# Substitutions in an antibody Fv modelled against diaminopimelate epimerase

An arginine, held by three light-chain residues of the starting antibody, marked the binding site on diaminopimelate epimerase from Selenomonadaceae. All structures and binding changes described here came from computational prediction, and none was measured in the laboratory.

Target sequence (possibly one domain of the protein): MLLVRLYQVEDKEVMVMDGMQGYMPGANAIRLLASRKSGVGADRVIVCAGTQAKQGFRAFTADGQETELTAEDCLLLSRQQMDIEIRLTDSFVEKMRQADEERLAKAC

Starting Fv: VH: QVHLQQSGAELLRPGTSVKMSCKASGYNFKYATLGWTKQRPGHGLEWIGDILPVIDHANYNEKFKGKATLTADKSSSTAYMQFSSLTSEDSAIYYCARSPQRIGGGYYGYYWGQGTSVTVSS VL: DIILTQDELSNPVTSGESVSISCRSSKSLLFSDGRIYLNWFLQRPGQSPQLLIYLASNRASGVSDRFSGSGSGTDFTLEISRVKAEDVGVYYCQQSLRVPYTFGGGTKLEIK

Co-folded model of the target and the binder:
């Protein structure tokens, strides 16, 4: 089960994804998820990395390019209002994993 | 305020197909998963599948794969379920239900439509 | 598939009594987010199901405080205090943790 939260920040939509199950999406999965055509849609994606390592946050553009976490991102992560929580279908999460697997296979 | 209006009763012949609808109002249709459940007279409830309209992607109970097709039209806030190759075992009441939605600090739980009765004559 | 088992009530209940309805899951319904993905529904005669309890223990909006849910992993209970005529129907537990989502067989509540 994968949950995402959408936030409206000024004119932009920011998505926060919980990666606590050990899933960290790559650039292709982020692009798919952030696409308004084929995914949920967002201008920015923040992933909470939930591994055995210390929990951290990583920020991405809609194109899957990693960026620095900003002060605005930190304020957003502390908010509890104006979010919509969405449970992604398991089949879509598998499609996300496959998009990244295809990328890794090509790079090898 | 939430309302799910399902299409009317259907009387069908074996081997045909049917497409039933579920029109939603009073909530943000595209971000809430909408599920479908079968209830035969005197039997319990059996989950068929669900669809998340924003990604246009469905989950299916394996028992209904190839039998049921779930679609959603975001512009009309309407979900559809199509059954193929009907048999008498498909005679049942079919419910659509909005899955839970968490918005701000609020929790909006399952909400069920009135049901669509399908009868497949032998 | 996660199997949910509900016991039958042995007899119709007297109006004003309290009743307990059980649900047992073949697998834990506790997820890593700390939520327990078990729901309770009431289907009154001739009606569609109505949500009573979500996430094991939370009452849905507009549901009487006579209803309470408890449980932590695989064993769940719905308590109904001061049973009224309007409580007659079939009570279903449902898990929403893993596809396919599954329902218990239902527990029929009748009043003498």
């Amino acid at each position: 089960m994968l949950l995402v939260r959408l936030y409206q920040v000024e004119d932009k939509e920011v998505m926060v994804m919980d990666g606590m199950q050990g899933y960290m999406p790559g650039a292709n999965a982020i692009r798919l998820l952030a696409s308004r055509k084929s995914g949920v849609g967002a201008d920015r994606v923040i992933v909470c990395a939930g591994t055995q390592a210390k929990q951290g946050f990583r920020a991405f553009t809609a194109d899957g390019q990693e960026t620095e976490l900003t002060a605005e991102d930190c304020l957003l992560l502390s908010r509890q209002q104006m979010d919509i929580e969405i449970r992604l279908t398991d089949s879509f999460v598998e499609k996300m994993r496959q998009a990244d697997e295809e990328r890794l296979a090509k790079a090898c | 305020q939430v309302h799910l209006q399902q299409s009317g009763a259907e009387l069908l012949r074996p081997g045909t197909s049917v497409k039933m609808s579920c029109k939603a109002s009073g909530y943000n249709f595209k971000y809430a998963t909408l599920g479908w459940t079968k209830q035969r007279p005197g039997h319990g409830l059996e989950w068929i599948g669900d669809i998340l309209p924003v990604i246009d992607h469905a989950n299916y109970n394996e028992k209904f794969k190839g039998k049921a097709t779930l679609t959603a039209d975001k512009s009309s806030s309407t979900a559809y379920m199509q059954f193929s190759s009907l048999t008498s075992e498909d005679s049942a009441i079919y419910y659509c239900a909005r899955s839970p939605q968490r918005i701000g600090g609020g929790y909006y739980g399952y909400y069920w439509g009135q049901g669509t009765s399908v009868t497949v004559s032998s | 598939d996660i199997i949910l088992t509900q016991d039958e009530l042995s007899n119709p209940v007297t109006s004003g009594e309290s009743v307990s309805i059980s649900c047992r899951s073949s697998k834990s319904l506790l997820f890593s987010d700390g939520r327990i993905y078990l729901n309770w529904f009431l289907q009154r005669p001739g009606q569609s199901p109505q949500l009573l309890i979500y996430l094991a223990s939370n009452r849905a909006s507009g549901v009487s405080d006579r209803f309470s849910g408890s449980g932590s992993g695989t064993d769940f209970t719905l308590e109904i205090s001061r049973v009224k005529a309007e409580d007659v129907g079939v009570y279903y537990c449902q898990q929403s943790l893993r596809v396919p989502y599954t329902f218990g067989g239902g527990t029929k509540l009748e009043i003498k």

Numbering is sequential along each chain. HC and LC mark the binder's heavy and light chains, and residues without either label belong to the target.

At the start, CDR-L3 held that arginine, R87, while CDR-H3 paired with the strand leading up to it through backbone hydrogen bonds to D83 and E85. CDR-H1 and CDR-H2 covered a hydrophobic patch that included I86 and F92, and CDR-L1 met M1, Q21 and E85. Each trial was made on, and compared with, the baseline, the best design up to that point.

Trial 1. Introducing HC G104->R improved predicted binding. The CDR-H3 glycine had offered D83 only a backbone hydrogen bond. Arginine kept that bond, lay against D83 and formed a salt bridge with it, while HC Q101 gained a hydrogen bond to the E85 backbone. These additions apparently outweighed two contacts lost between CDR-H2 and S91. The substitution entered the baseline.

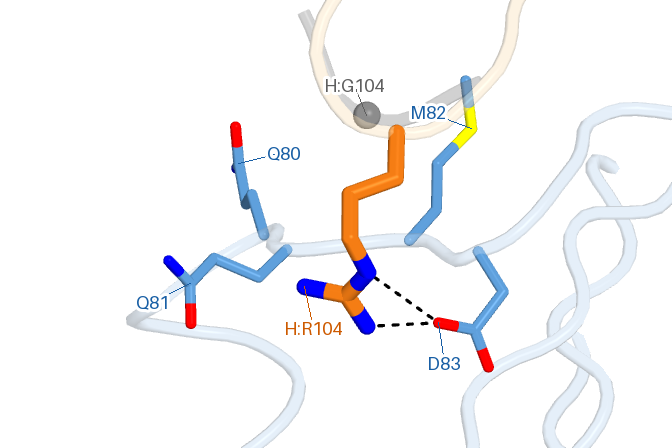
HC G104->R beside target Q80, Q81, M82 and D83, with the old side chain in gray, the new in orange and the target's residues in blue. Throughout, dashed lines are the polar contacts of just the one model drawn; the text goes by what most predictions agree on, which may be fewer bonds.

Trial 2. HC Y107->W/LC S96->D likely made the Fv a tighter binder, and both substitutions were carried forward. Neither aromatic residue at HC 107, in CDR-H3, touched the target consistently. In CDR-L3, LC D96 kept the serine's backbone hydrogen bond to R87. A negative charge near that arginine may have helped, but no salt bridge appeared. The contacts did not explain the gain, and neither substitution could be credited alone.

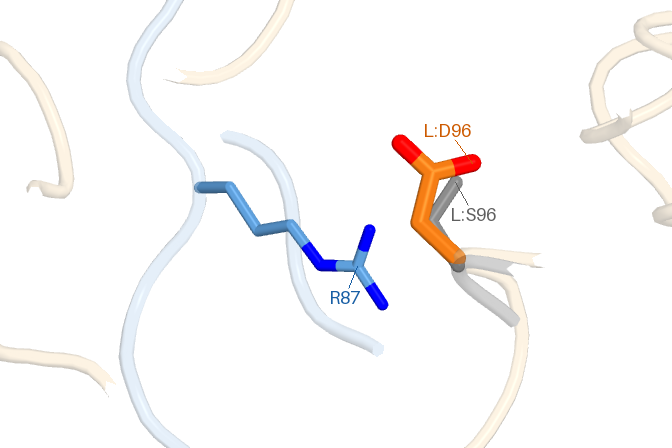
LC S96->D beside target R87.

Trial 3. With HC N59->Y included, the Fv was predicted to underperform the baseline, which was retained. The CDR-H2 asparagine had rested against T89 and hydrogen-bonded to the D90 backbone. Tyrosine kept only the T89 contact. HC L52 also lost contact with L88, and HC A58 lost its backbone hydrogen bond to S91. The ring was probably too bulky for a position where a small polar group had reached the target's main chain.

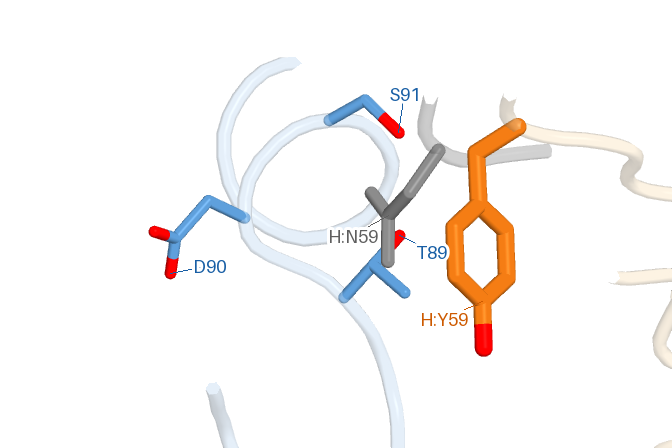
HC N59->Y beside target T89, D90 and S91.

Trial 4. Predicted affinity after LC D33->N stood level with that of the baseline. Both side chains at this CDR-L1 position only grazed target residue L3, so the charge there seemed to matter little. The aspartate stayed.

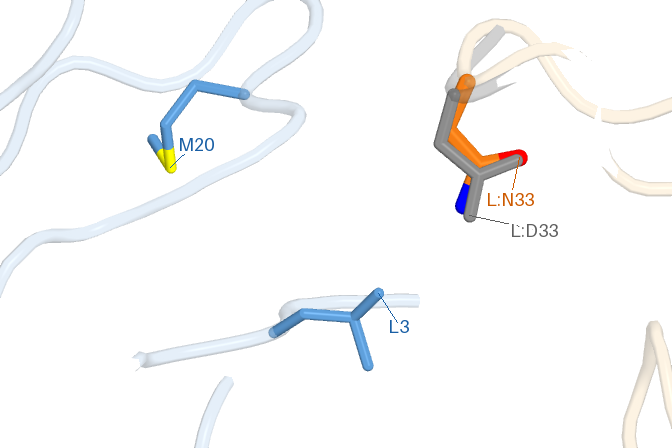
LC D33->N beside target L3 and M20.

Trial 5. LC S32->T/LC Y101->M was, in a word, neutral for predicted binding, and the pair was not kept. In CDR-L1, the serine had only brushed M20, whereas threonine settled against Q21. In CDR-L3, methionine lacked the hydroxyl needed for the tyrosine's hydrogen bond to R87 and hardly reached that residue. A gain may have offset a loss, or both changes may have been unimportant.

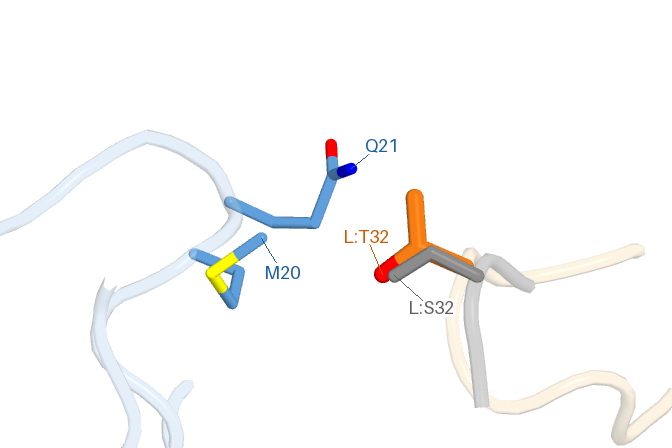
LC S32->T beside target M20 and Q21.

Trial 6. Where HC R104->K was made, modelled affinity was preserved. Lysine kept the backbone hydrogen bond and close contact with D83 and added a contact with Q81, but formed no salt bridge. A long side chain lying along the target here therefore appeared to serve as well as the specific ion pair. Arginine remained in the baseline.

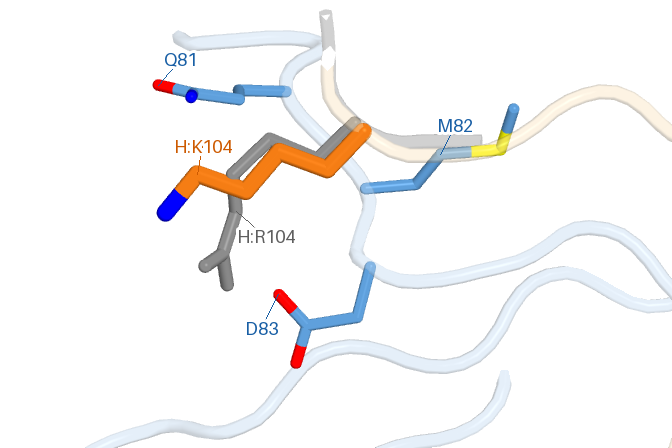
HC R104->K beside target Q81, M82 and D83.

Trial 7. Introducing LC S32->Y produced no clear shift in predicted binding. Like threonine before it, tyrosine exchanged the faint M20 contact for a closer one with Q21. Meanwhile LC D96 gained a salt bridge to R87, and LC L97 lost its backbone hydrogen bond to the same arginine. The position seemed tolerant of size, and the baseline was unchanged.

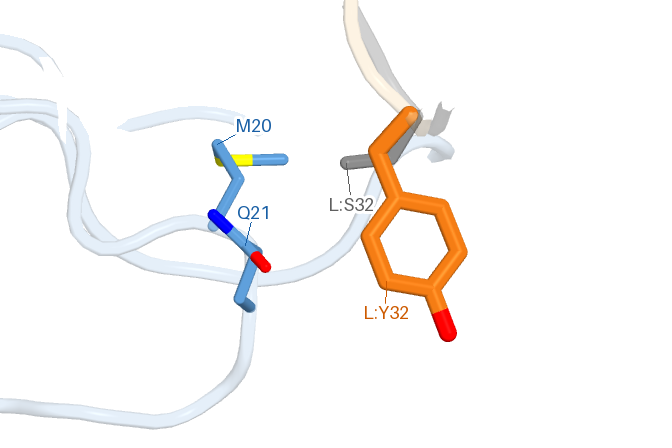
LC S32->Y beside target M20 and Q21.

Trial 8. HC N59->Q likely left the Fv neither tighter nor looser, and it was not adopted. Glutamine, one methylene longer, reproduced both the T89 contact and the hydrogen bond to the D90 backbone. This suggested that a flexible amide could fit where the tyrosine ring could not.

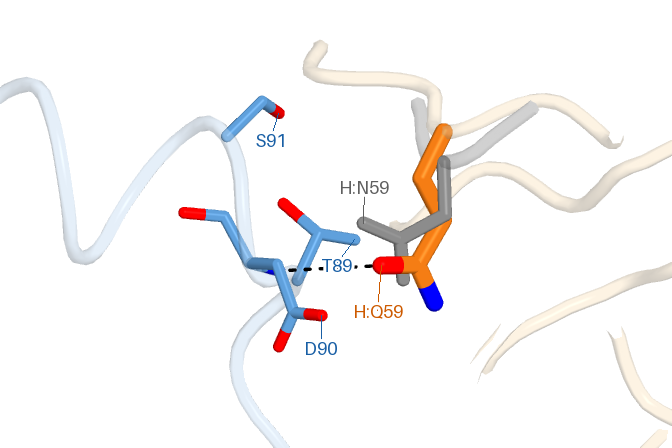
HC N59->Q beside target T89, D90 and S91.

Trial 9. With LC V99->A included, the Fv was predicted to track the baseline closely. Valine and alanine both sat at the margin of the interface, where CDR-L3 skimmed D90, so removing two methyl groups probably gave up little. Valine was retained.

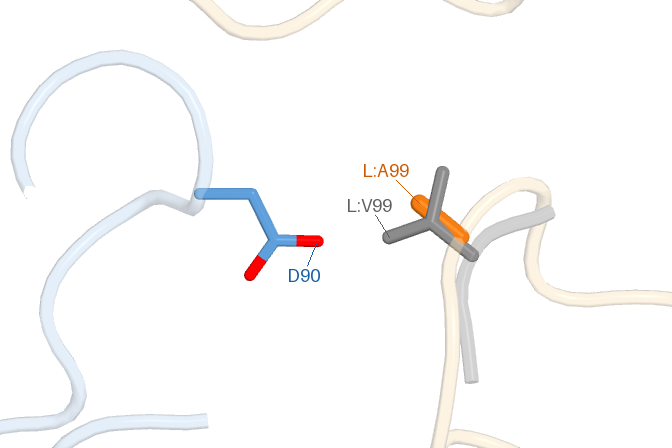
LC V99->A beside target D90.

Trial 10. Predicted affinity after HC N59->D stood above that of the baseline, and the substitution was carried forward. Aspartate kept the asparagine's T89 contact and hydrogen bond to the D90 backbone, drew closer to D90 and added a bond to the S91 backbone. HC H57 also gained contact with K95. D90 and S91 begin a helix, where exposed backbone NH groups commonly favor a carboxylate. That attraction may have outweighed repulsion from the nearby D90 side chain.

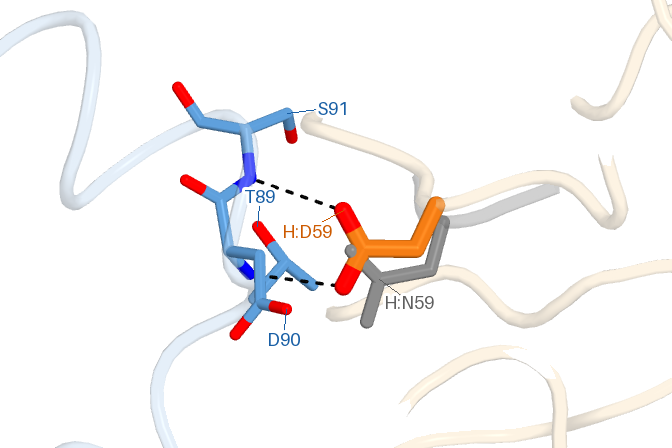
HC N59->D beside target T89, D90 and S91.

Trial 11. HC D50->N/HC R104->H was neutral in the predictions and was not kept. HC D50, in CDR-H2, had made marginal contact with T89, and asparagine made no lasting contact. Histidine gave up the D83 salt bridge but kept the backbone bond, lay against D83 and Q81, and hydrogen-bonded to Q81, resembling lysine in its coverage.

The CDR-H2 contacts also rearranged. HC H57 gained contact with S91 and a hydrogen bond to K95, and HC D59 traded its bond to the D90 backbone for one to T89. The HC L52 contact with L88 and the HC A58 bond to S91 were lost.

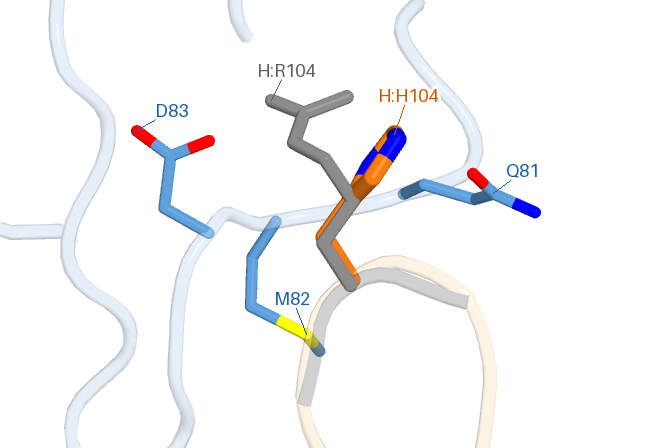
HC R104->H beside target Q81, M82 and D83.

Trial 12. Where HC Y31->M/HC H57->Y was made, modelled affinity held steady. In CDR-H1, the original tyrosine had covered target L6, I84 and I86, but methionine reached only I86. In CDR-H2, the new tyrosine kept the histidine's contacts with F92 and K95 and leaned on S91 instead of hydrogen-bonding to it. The larger ring may have compensated for lost hydrophobic coverage, although the effects were not separated. The baseline stood.

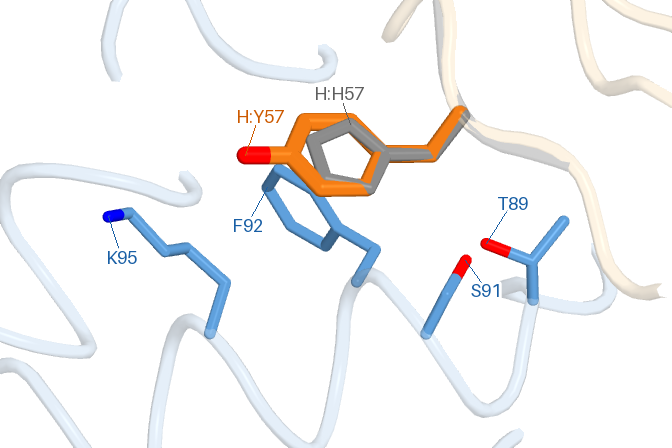
HC H57->Y beside target T89, S91, F92 and K95.

Trial 13. Introducing HC D50->N alone gave no appreciable change in predicted binding, and it was set aside. The marginal T89 contact disappeared, and CDR-H2 rearranged as in trial 11, tying that shift to this substitution. Two of the lost contacts, from HC L52 and HC A58, had also vanished in trial 3. Their loss seemed tolerable here, where new hydrogen bonds formed and HC D59 still held the S91 backbone.

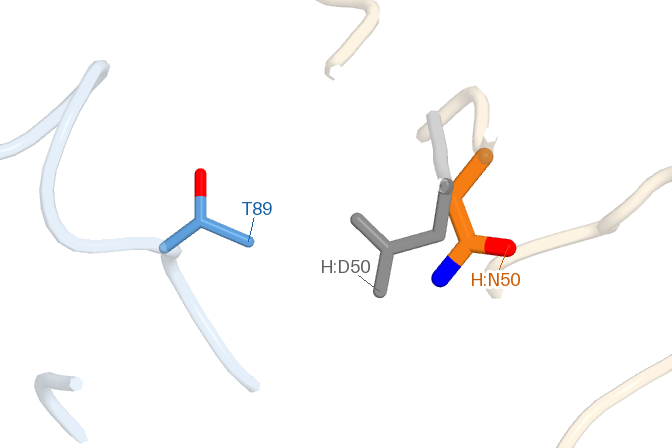
HC D50->N beside target T89.

Trial 14. HC D50->N/HC I55->S likely bound neither more tightly nor more loosely than the baseline. HC N50 again had no persistent partner. HC I55 had touched G39, V40 and F92, whereas the small, polar serine touched only F92. As HC D50->N had been neutral alone, the contacts with G39 and V40 appeared to contribute little. Neither substitution was kept.

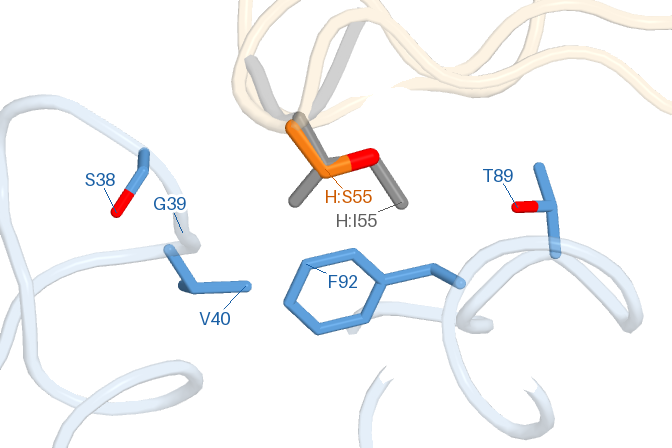
HC I55->S beside target S38, G39, V40, T89 and F92.

Trial 15. With HC D59->N/HC R104->N included, the Fv was predicted to underperform the baseline, and the pair was discarded. HC N59 retained the T89 contact and both bonds to the target backbone but lost close contact with D90, while HC H57 lost K95. HC N104 kept only its backbone bond to D83, as the original glycine had. Reversing the gain of trial 10 probably accounted for some of the decline, despite relieving the like-charge pairing. The short side chain at HC 104 may have added to it.

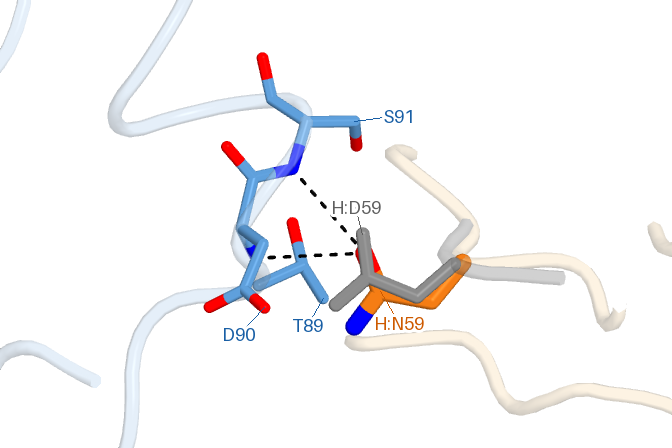
HC D59->N beside target T89, D90 and S91.

The best design overall was that of trial 10, carrying HC N59->D/HC G104->R/HC Y107->W/LC S96->D. It was predicted to bind far better than the starting Fv, and its interface was modelled with confidence.

Final Fv: VH: QVHLQQSGAELLRPGTSVKMSCKASGYNFKYATLGWTKQRPGHGLEWIGDILPVIDHADYNEKFKGKATLTADKSSSTAYMQFSSLTSEDSAIYYCARSPQRIRGGWYGYYWGQGTSVTVSS VL: DIILTQDELSNPVTSGESVSISCRSSKSLLFSDGRIYLNWFLQRPGQSPQLLIYLASNRASGVSDRFSGSGSGTDFTLEISRVKAEDVGVYYCQQDLRVPYTFGGGTKLEIK

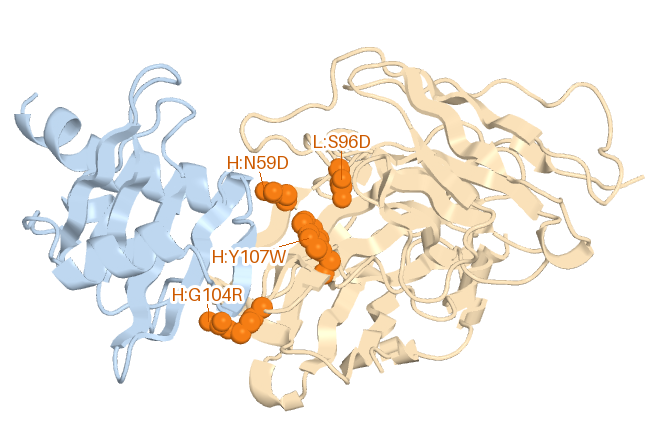
The whole final complex, with the target in pale blue, the binder in pale orange and the side chains that differ from the start as orange spheres.

The predictions favored a binder that paired its CDR-H3 backbone with D83 and E85 and placed a sizeable side chain at HC 104 against D83. Arginine, lysine and histidine served about equally, so a salt bridge seemed optional. At HC 59, they favored a small hydrogen-bond acceptor facing the start of the D90 helix, with aspartate ahead of the amides. HC W107 and LC D96 were favored as a pair.

The rest of the modelled interface rested on hydrophobic side chains at HC 31, 52, 54 and 103 over V40, I84, I86 and L88, a ring at HC 57 against F92 and K95, LC F31 and LC Y37 on M1, a salt bridge from LC R35 to E85, and CDR-L3 hydrogen bonds to R87. Many of these were never varied. Substitutions at HC 50 and 55 and LC 32, 33 and 99 offered no predicted gain. The predictions argued against a bulky aromatic at HC 59 and against glycine, and possibly asparagine, at HC 104.